# An antibody Fv against a RelE/ParE family toxin

The surface covered by this binder is mostly helical, with a few strand and loop residues alongside, and it mixes hydrophobic side chains with charged ones. It belongs to a type II toxin-antitoxin system RelE/ParE family toxin from the Patescibacteria group.

Target sequence, possibly one domain of the protein: MNDPEKLFRKISGKERILLVSLVDDILTKKKGLNIKKLENSDFYRCRKGRFRIIFHHEKNNIIIDSIKLRRENTYKDLKWTSLNWKNI

Starting Fv: VH: EVQLVQSGAEVKKPGSSVKVSCKASGYTSKLYILSWVRQAPGQGLEWMGVIVPAFEATNYAQKFQGRVTITADESTSTAYMELSSLRSEDTAVYYCARFDLSTKVGPYYWGQGTLVTVSS VL: NFMLTQPHSVSESPGKTVTISCTRSSGKIEDNGVQWYQQRPGSAPTTVIYEGSKRPSGVPDRFSGSIDSSSNSASLTISGLKTEDEADYYCQSRENGKLIYVFGGGTKLTVL

The predicted pose of the binder on its target:
């Protein structure tokens, strides 16, 4: 079970605001976003700061599939914390 | 579709606080933005602040920072706006407006408004 | 914060076309999204345009929105004016990355 509350406990108040803005930008198809289609899939990845947002299209909608947060680690042991949830 | 129903009109004395509720019914989503907007008599719309409950994120317009608190209770699908240290200038209709971030990219849905009158 | 400037009022005859402007004081208007709301007397606002030019379901196609990057402004255009279009119209934009929302001062449209 994915729980948004677990994600927010790992980020600051400023980071929460940035995350909301980024999700809103993706859902409104704002220009200039760093988006890449992932190979051999129907998924896209948007990058901004510590955030990586995975999404796909369903008809004329954008579905947020997961939000990943790059943890502060050494450069060789970079870890990702992810939260998967689907909006219904 | 989402319907937003706000609490009833209130008459308040200067110096007191008011807490307005906004209950969503119909379509429910965990990922949404909800703003509080007010309109003084004969005036335009003025944004007060916003909450994104899924991220426990809030932000307030500078004018209201320190006097406004926006909260949400997801178990009852109800958001609240509390404004403290009321003055006569706070007499206005208070609206909630909700934008779901989920699978529907669409317009804000607006509550019916709540009149708050501040008078002695 | 930034400001959104609208004319105080506009008027026009039924069947004609009006354009309501919305000029942003700082930051690029095309990068921050623009919504337009209609508020009829005694009613809550409703959305007529979002994301600069998109119409919600149920909004007539005589309502259109546009962005002019060179003047840093948005426009709401209403063609084929009807008496029911008489209302206050507000533009709204945000500041990216800050979860800040600002409304224009509003424009009273009179249909004579």
């Amino acid at each position: 079970m994915n729980d948004p509350e677990k994600l927010f406990r790992k980020i600051s108040g400023k980071e929460r605001i940035l995350l909301v803005s980024l999700v809103d930008d993706i859902l409104t198809k704002k220009k200039g976003l760093n988006i890449k289609k992932l190979e051999n899939s129907d998924f896209y990845r948007c990058r901004k700061g510590r955030f990586r947002i995975i999404f796909h299209h369903e008809k004329n909608n954008i579905i947020i599939d997961s939000i990943k947060l790059r943890r502060e680690n050494t450069y060789k042991d970079l870890k990702w914390t992810s939260l998967n949830w689907k909006n219904i | 579709e989402v319907q937003l129903v706000q609490s009833g009109a209130e008459v308040k004395k200067p110096g007191s606080s008011v807490k307005v509720s906004c209950k969503a019914s119909g379509y429910t989503s965990k990922l949404y933005i909800l703003s509080w907007v007010r309109q003084a008599p004969g005036q335009g719309l003025e944004w007060m602040g916003v909450i994104v409950p899924a991220f426990e994120a809030t932000n307030y317009a500078q004018k209201f920072q320190g006097r406004v608190t926006i909260t949400a209770d997801e178990s009852t699908s109800t958001a609240y706006m509390e404004l403290s240290s009321l003055r006569s200038e706070d007499t206005a209709v208070y609206y909630c407006a909700r934008f779901d971030l989920s699978t529907k990219v669409g317009p804000y849905y607006w509550g019916q408004g709540t009149l708050v009158t501040v008078s002695s | 914060n930034f400001m959104l400037t609208q004319p105080h009022s506009v008027s026009e005859s039924p069947g004609k076309t009006v354009t309501i402007s919305c000029t942003r004081s700082s930051g690029k208007i095309e990068d921050n999204g623009v919504q337009w709301y209609q508020q009829r007397p005694g009613s809550a606002p409703t959305t007529v345009i979002y994301e600069g030019s998109k119409r919600p379901s149920g909004v007539p196609d005589r309502f259109s929105g546009s962005i002019d990057s060179s003047s840093n402004s948005a426009s709401l255009t209403i063609s084929g004016l009807k008496t029911e279009d008489e209302a206050d119209y507000y533009c709204q934009s945000r500041e990216n990355g800050k979860l800040i929302y600002v409304f224009g001062g509003g424009t009273k449209l009179t249909v004579l």

Every complex described here is a computed model, and every binding outcome is a prediction drawn from such models, with nothing measured. Binder residues are marked VH or VL and numbered sequentially along each chain. Each variant is made from the parent sequence, meaning the best design so far, and is compared with it. The starting Fv cannot be placed on the target with confidence.

## CDR-H2 and the surrounding loops

Q: What do VH V52→R and VH E56→W in CDR-H2 do together with VL N96→T in CDR-L3?

A: The variant is predicted to bind worse, so the parent sequence stays. Neither design has a reliable pose, so contacts cannot explain the difference. Both CDR-H2 mutations add bulk, but none of the three is tested alone.

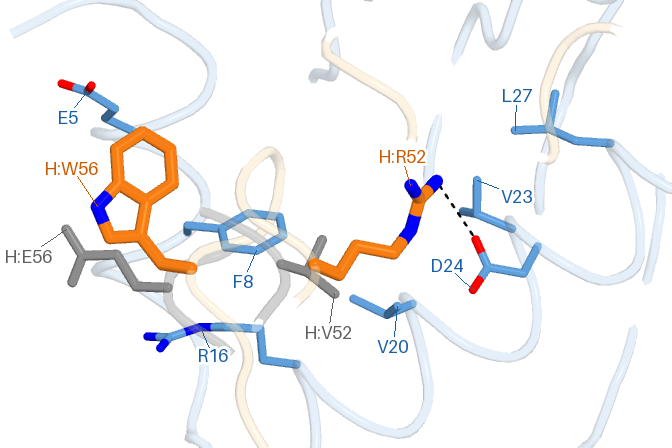
VH E56→W and VH V52→R near target E5, F8, R16, V20 and D24, with old side chains gray, new ones orange and target residues blue. Here and below, any dashes link polar atoms that lie close in one sampled model; the text follows the consensus of the predictions, so the two can differ.

Q: What happens with VH V52→A alone?

A: The modelled interaction gets much stronger, and this becomes the parent sequence. The Fv now takes a defined pose, with VH A52 against V20 on a target helix. Alanine offers just a methyl group, which suggests that the loop must approach closely here and that valine or arginine gets in the way.

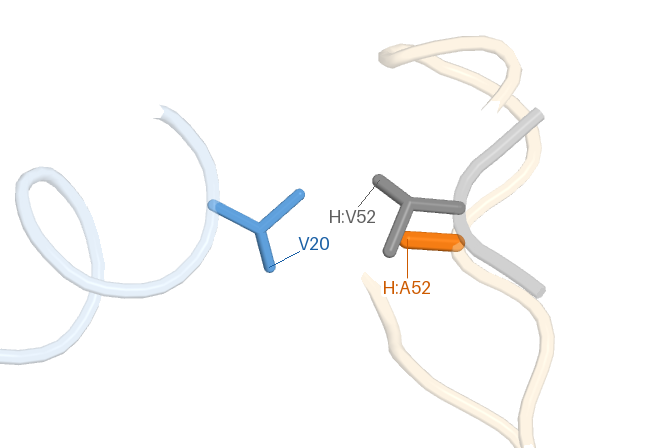
VH V52→A beside target V20.

Q: How does the Fv respond to VH L31→V in CDR-H1 plus VL G97→D in CDR-L3?

A: It is a better predicted binder, and both mutations are carried forward. VH V31 keeps leucine's contact with target W85 and adds target I88. VL G97 made a backbone hydrogen bond to target S21, whereas the aspartate rests against target L18 and forms a salt bridge with target K48, despite lying near the like-charged target D25.

Nearby, VL R94 gains a salt bridge to target D25. The new charge pairs may outweigh the repulsion, though the credit cannot be divided between the mutations.

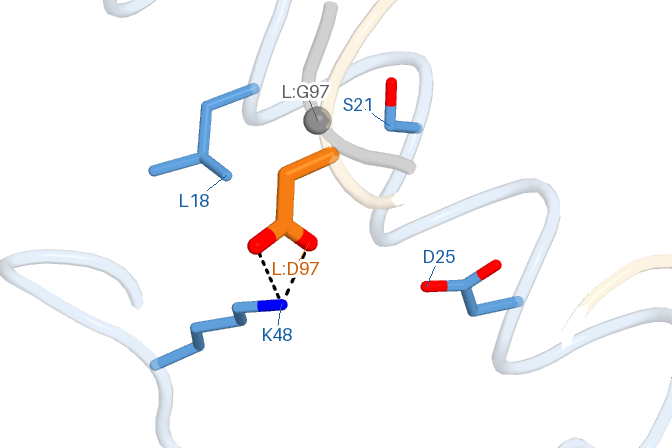
VL G97→D with target L18, S21, D25 and K48.

Q: What follows from VH F55→I and VH N59→H, both in CDR-H2?

A: The calculation strongly disfavors the pair, and neither is kept. In the parent sequence, the ring of VH F55 nestles among target F8, L19, V20, V23 and W85, while VH N59 touches target I17. The variant has no dependable pose. Isoleucine is hydrophobic too, but may fill that patch less well than a broad ring, and the histidine could also contribute.

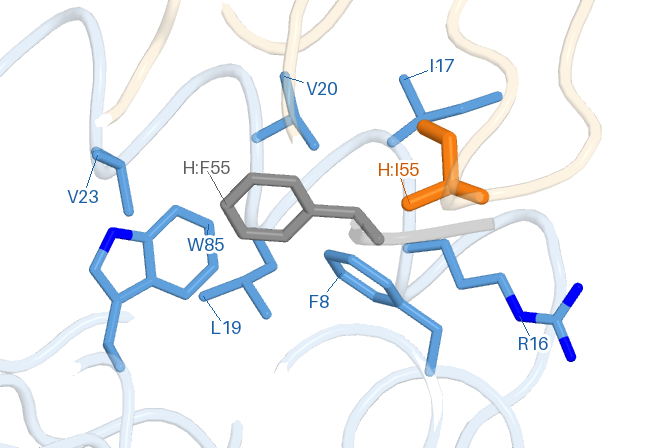
VH F55→I among target F8, L19, V20, V23 and W85.

Q: What is the effect of VH K30→A in CDR-H1, VH E56→K in CDR-H2 and VL D31→T in CDR-L1?

A: This variant is predicted to bind better, and all three mutations enter the parent sequence. VH K56 retains glutamate's packing and backbone hydrogen bond with target R16, and adds contact with target F8 and a salt bridge to target E5. A positive charge plausibly suits that acidic neighbor better.

The other mutations give up contacts: VH K30 touched target I88 and VL D31 touched target K30, but neither replacement has a steady partner. Elsewhere, VH A57, T103 and V105 pick up target I17, I63 and L27, respectively. The charge reversal is an attractive explanation, but it is not isolated.

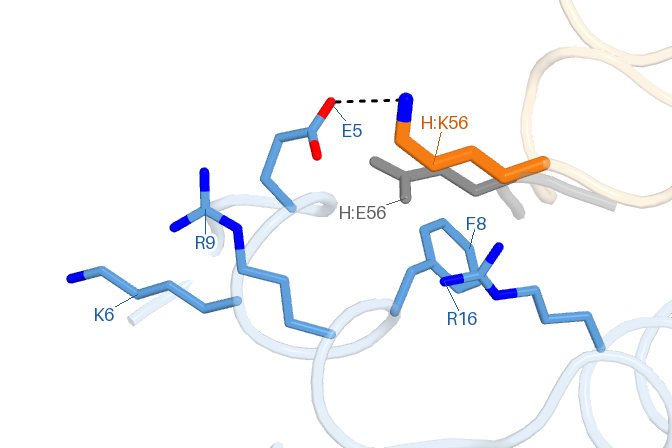
VH E56→K with target E5, F8 and R16.

## The sites beside target E5 and K48

Q: How do VH K56→Q and VL D97→I compare with the parent sequence?

A: The modelled interaction gets weaker, and the variant is set aside. VH Q56 still contacts target F8 and R16, but the salt bridge to target E5 becomes a hydrogen bond. VL I97 stays against target L18 and escapes the repulsion from target D25, yet cannot pair with target K48. Losing both salt bridges probably matters, as may the loss of some VH packing elsewhere.

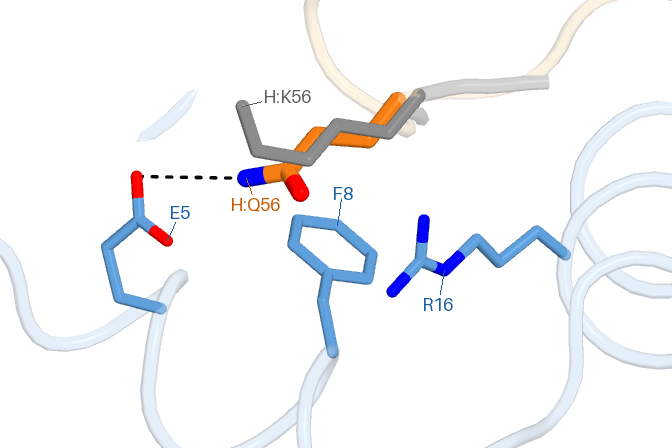
VH K56→Q with target E5, F8 and R16.

Q: And what about VH K56→R with VL D97→N?

A: Predicted binding is about the same, so the parent sequence is retained. VH R56 preserves the salt bridge to target E5. VL N97 still touches target L18, trades the salt bridge with target K48 for a hydrogen bond, and puts no negative charge beside target D25. Weaker attraction and less repulsion may roughly cancel.

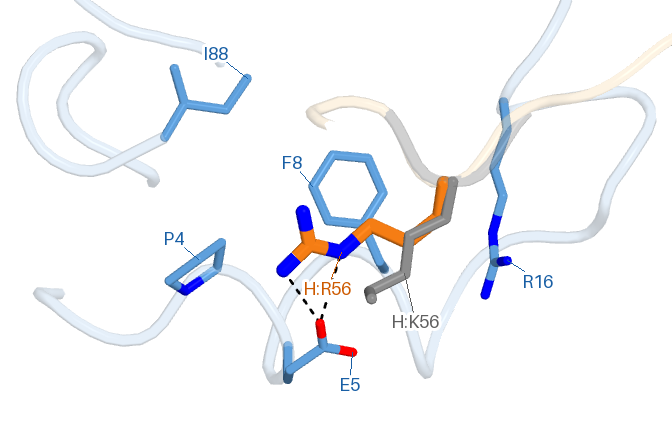
VH K56→R with target E5, F8, R16 and I88.

## CDR-H2, CDR-L1 and CDR-L2

Q: What comes of combining VH F55→T with VL E30→Q in CDR-L1 and VL E51→T in CDR-L2?

A: The result is a far poorer predicted binder and is dropped. Before the change, VH F55 occupies the hydrophobic patch, VL E30 touches target K30 and VL E51 touches target T28. Afterwards the Fv's placement is uncertain. Small, polar threonine seems a poor substitute for the ring, although the VL mutations may share the blame.

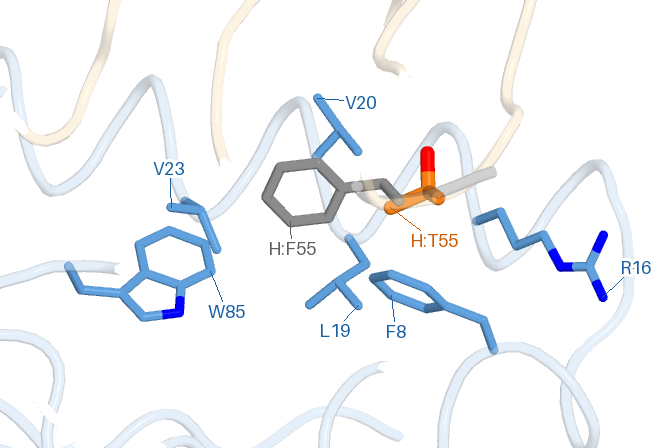
VH F55→T with target F8, R16, L19, V20, V23 and W85.

Q: What does VH F55→G do by itself?

A: It is predicted to bind much worse, and phenylalanine stays. Glycine has no side chain to offer target F8, L19, V20, V23 or W85, and no reliable pose remains. This single mutation isolates the position and suggests that burying the ring anchors the Fv.

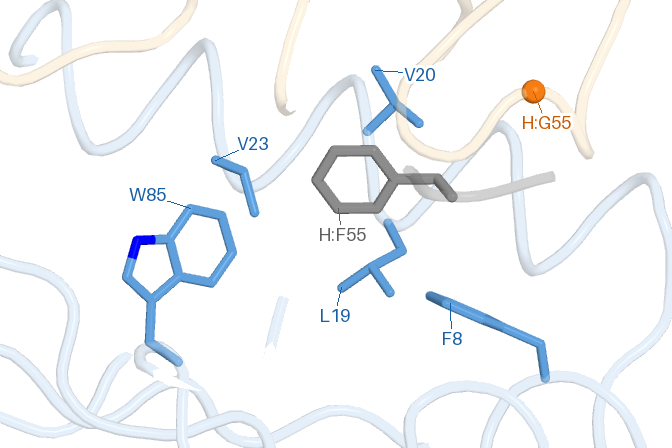
VH F55→G, laid onto the pose of the parent sequence, with target F8, L19, V20, V23 and W85.

## CDR-H3 and CDR-L3

Q: Where do VH L101→E in CDR-H3 and VL D97→Y in CDR-L3 lead?

A: The modelled interaction gets much weaker, so neither is adopted. VH L101 lay against target D24 and L27; glutamate loses that packing and brings a negative charge close to target D24. VL Y97 spreads over target L18, S21, L22 and K48 and makes hydrogen bonds to target S21 and D25, but the salt bridge is gone.

The pose also shifts, and VH contacts with target F8, I63 and L27 disappear. Repulsion, tyrosine's bulk or both could be responsible. Extra contacts at one residue need not improve the whole interface.

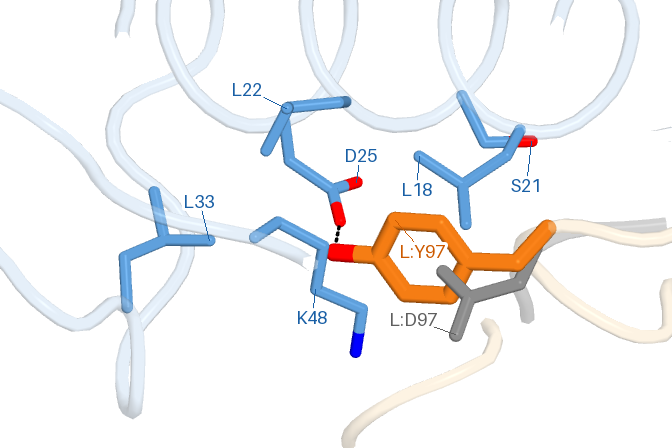
VL D97→Y with target L18, S21, L22, D25 and K48.

Q: What if CDR-L3 takes VL R94→V and VL K98→W?

A: This combination is heavily disfavored by the calculation and is discarded. VL R94 formed salt bridges with target D24 and D25, while valine makes no lasting contact. VL K98 only grazed target I17 and S21, and tryptophan instead leans on target K14 and L18. That added packing apparently fails to make up for depriving the acidic pair of its arginine, though the mutations are not tested separately.

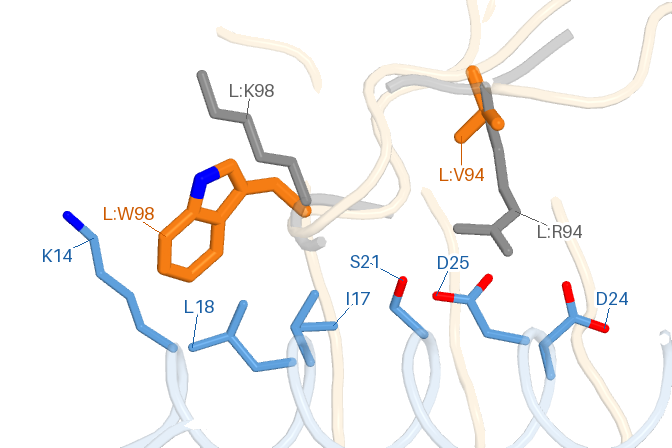
VL R94→V and VL K98→W with target K14, L18, S21, D24 and D25.

## Across the VH and VL loops

Q: How does VH F55→Y fare alongside VL R94→N?

A: The variant is predicted to bind far worse, leaving the parent sequence in place. It has no trustworthy pose, so its contacts are unknown. Tyrosine keeps the ring but brings a hydroxyl to a hydrophobic patch, and neutral asparagine cannot form the salt bridges to target D24 and D25. Either could be costly, so this does not settle whether tyrosine alone is tolerated.

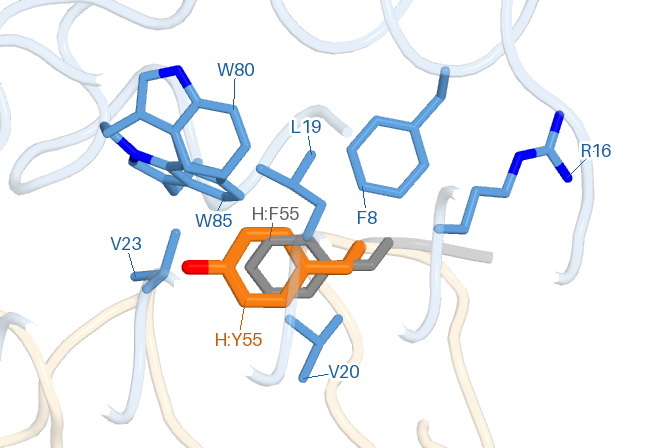
VH F55→Y with target F8, L19, V20, V23, W80 and W85.

Q: What results from VH A57→L in CDR-H2, together with VH L101→N and VL D97→F?

A: They make a much poorer predicted binder, and none is retained. In the parent sequence, VH A57 sits against target R16 and I17, VH L101 against target D24 and L27, and VL D97 pairs with target K48. The variant cannot be positioned reliably. Crowding at VH 57, lost hydrophobic packing at VH 101 and the missing charge at VL 97 are all possible causes.

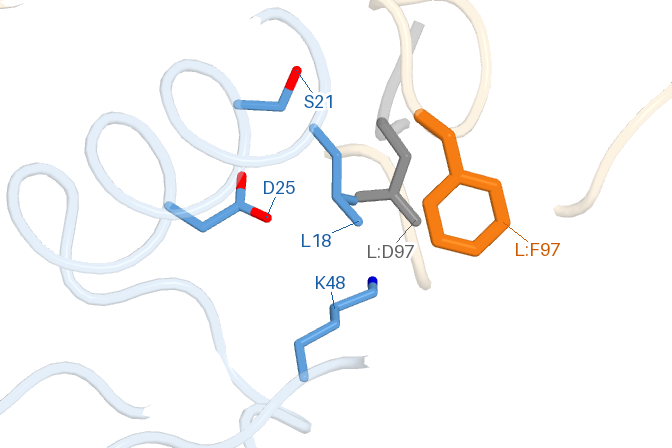
VL D97→F with target L18, S21, D25 and K48.

Q: What happens when VH F55→E is paired with VL R94→I?

A: The calculation strongly disfavors this variant, and the parent sequence stands. No well-defined pose emerges. Glutamate would put a charge into the hydrophobic patch that held the ring, and isoleucine would offer only hydrocarbon to target D24 and D25. Both sites seem chemically mismatched.

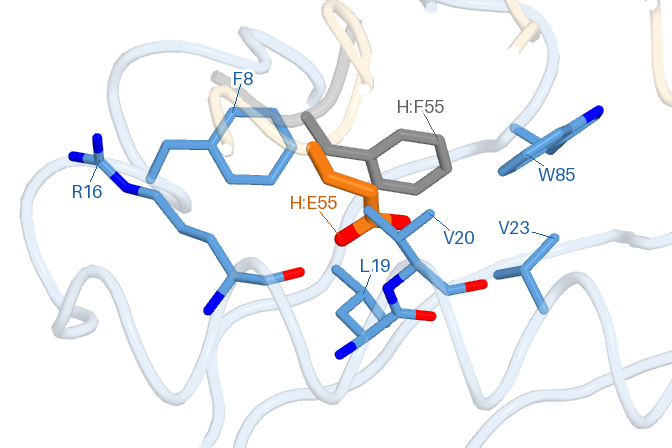
VH F55→E, laid onto the pose of the parent sequence, with target F8, L19, V20, V23 and W85.

Q: How does VH F55→T behave with VL E30→D?

A: The modelled interaction is much weaker, and the mutations are not kept. VH T55 reaches target F8, V20 and W85 but misses target L19 and V23, and VH K56 loses its backbone hydrogen bond to target R16. VL D30 keeps the contact with target K30 but lies near the negative target D25. A few contacts appear elsewhere, yet they seem not to offset the incompletely filled patch and the added repulsion.

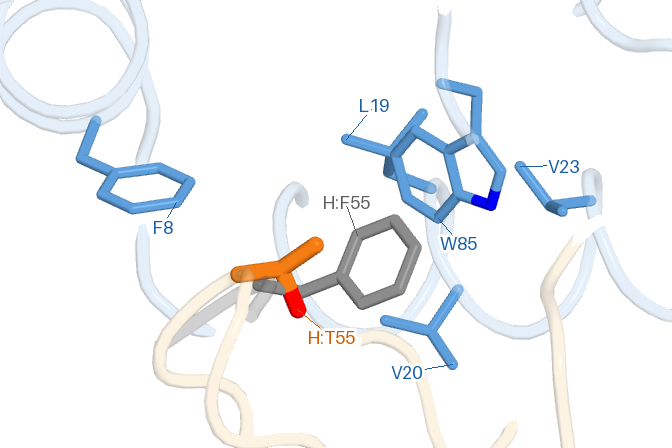
VH F55→T with target F8, L19, V20, V23 and W85.

## The whole interface

The best design of the series carries VH K30→A, L31→V, V52→A and E56→K, with VL D31→T and G97→D. It is predicted to bind far better than the starting Fv, and its interface is modelled with confidence.

Final Fv: VH: EVQLVQSGAEVKKPGSSVKVSCKASGYTSAVYILSWVRQAPGQGLEWMGVIAPAFKATNYAQKFQGRVTITADESTSTAYMELSSLRSEDTAVYYCARFDLSTKVGPYYWGQGTLVTVSS VL: NFMLTQPHSVSESPGKTVTISCTRSSGKIETNGVQWYQQRPGSAPTTVIYEGSKRPSGVPDRFSGSIDSSSNSASLTISGLKTEDEADYYCQSRENDKLIYVFGGGTKLTVL

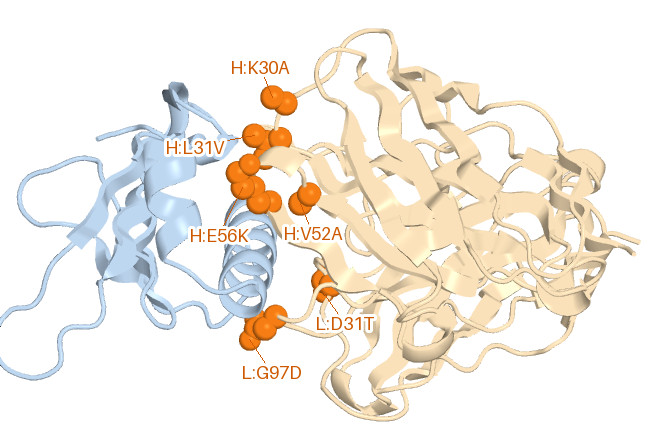
The final complex, with the target pale blue, the binder pale orange and side chains that differ from the start as orange spheres.

The predictions most clearly favor phenylalanine at VH 55, against target F8, L19, V20, V23 and W85, and a small side chain, alanine, at VH 52 beside target V20. Single mutations support both choices.

The remaining preferences are inferred from combined mutations. They point to arginine at VL 94 for target D24 and D25, lysine or arginine at VH 56 for target E5, aspartate or asparagine at VL 97 for target K48, and leucine at VH 101 against target L27. In the final model, the unvaried VH I33 and VL L99 also cover target V20, and VL N32 hydrogen-bonds to target D25 and T28.

The predictions argue against bulk at VH 52, small or polar replacements for the VH 55 ring, new negative charges near target D24 and D25, and exchanging salt-bridging side chains for hydrophobic ones.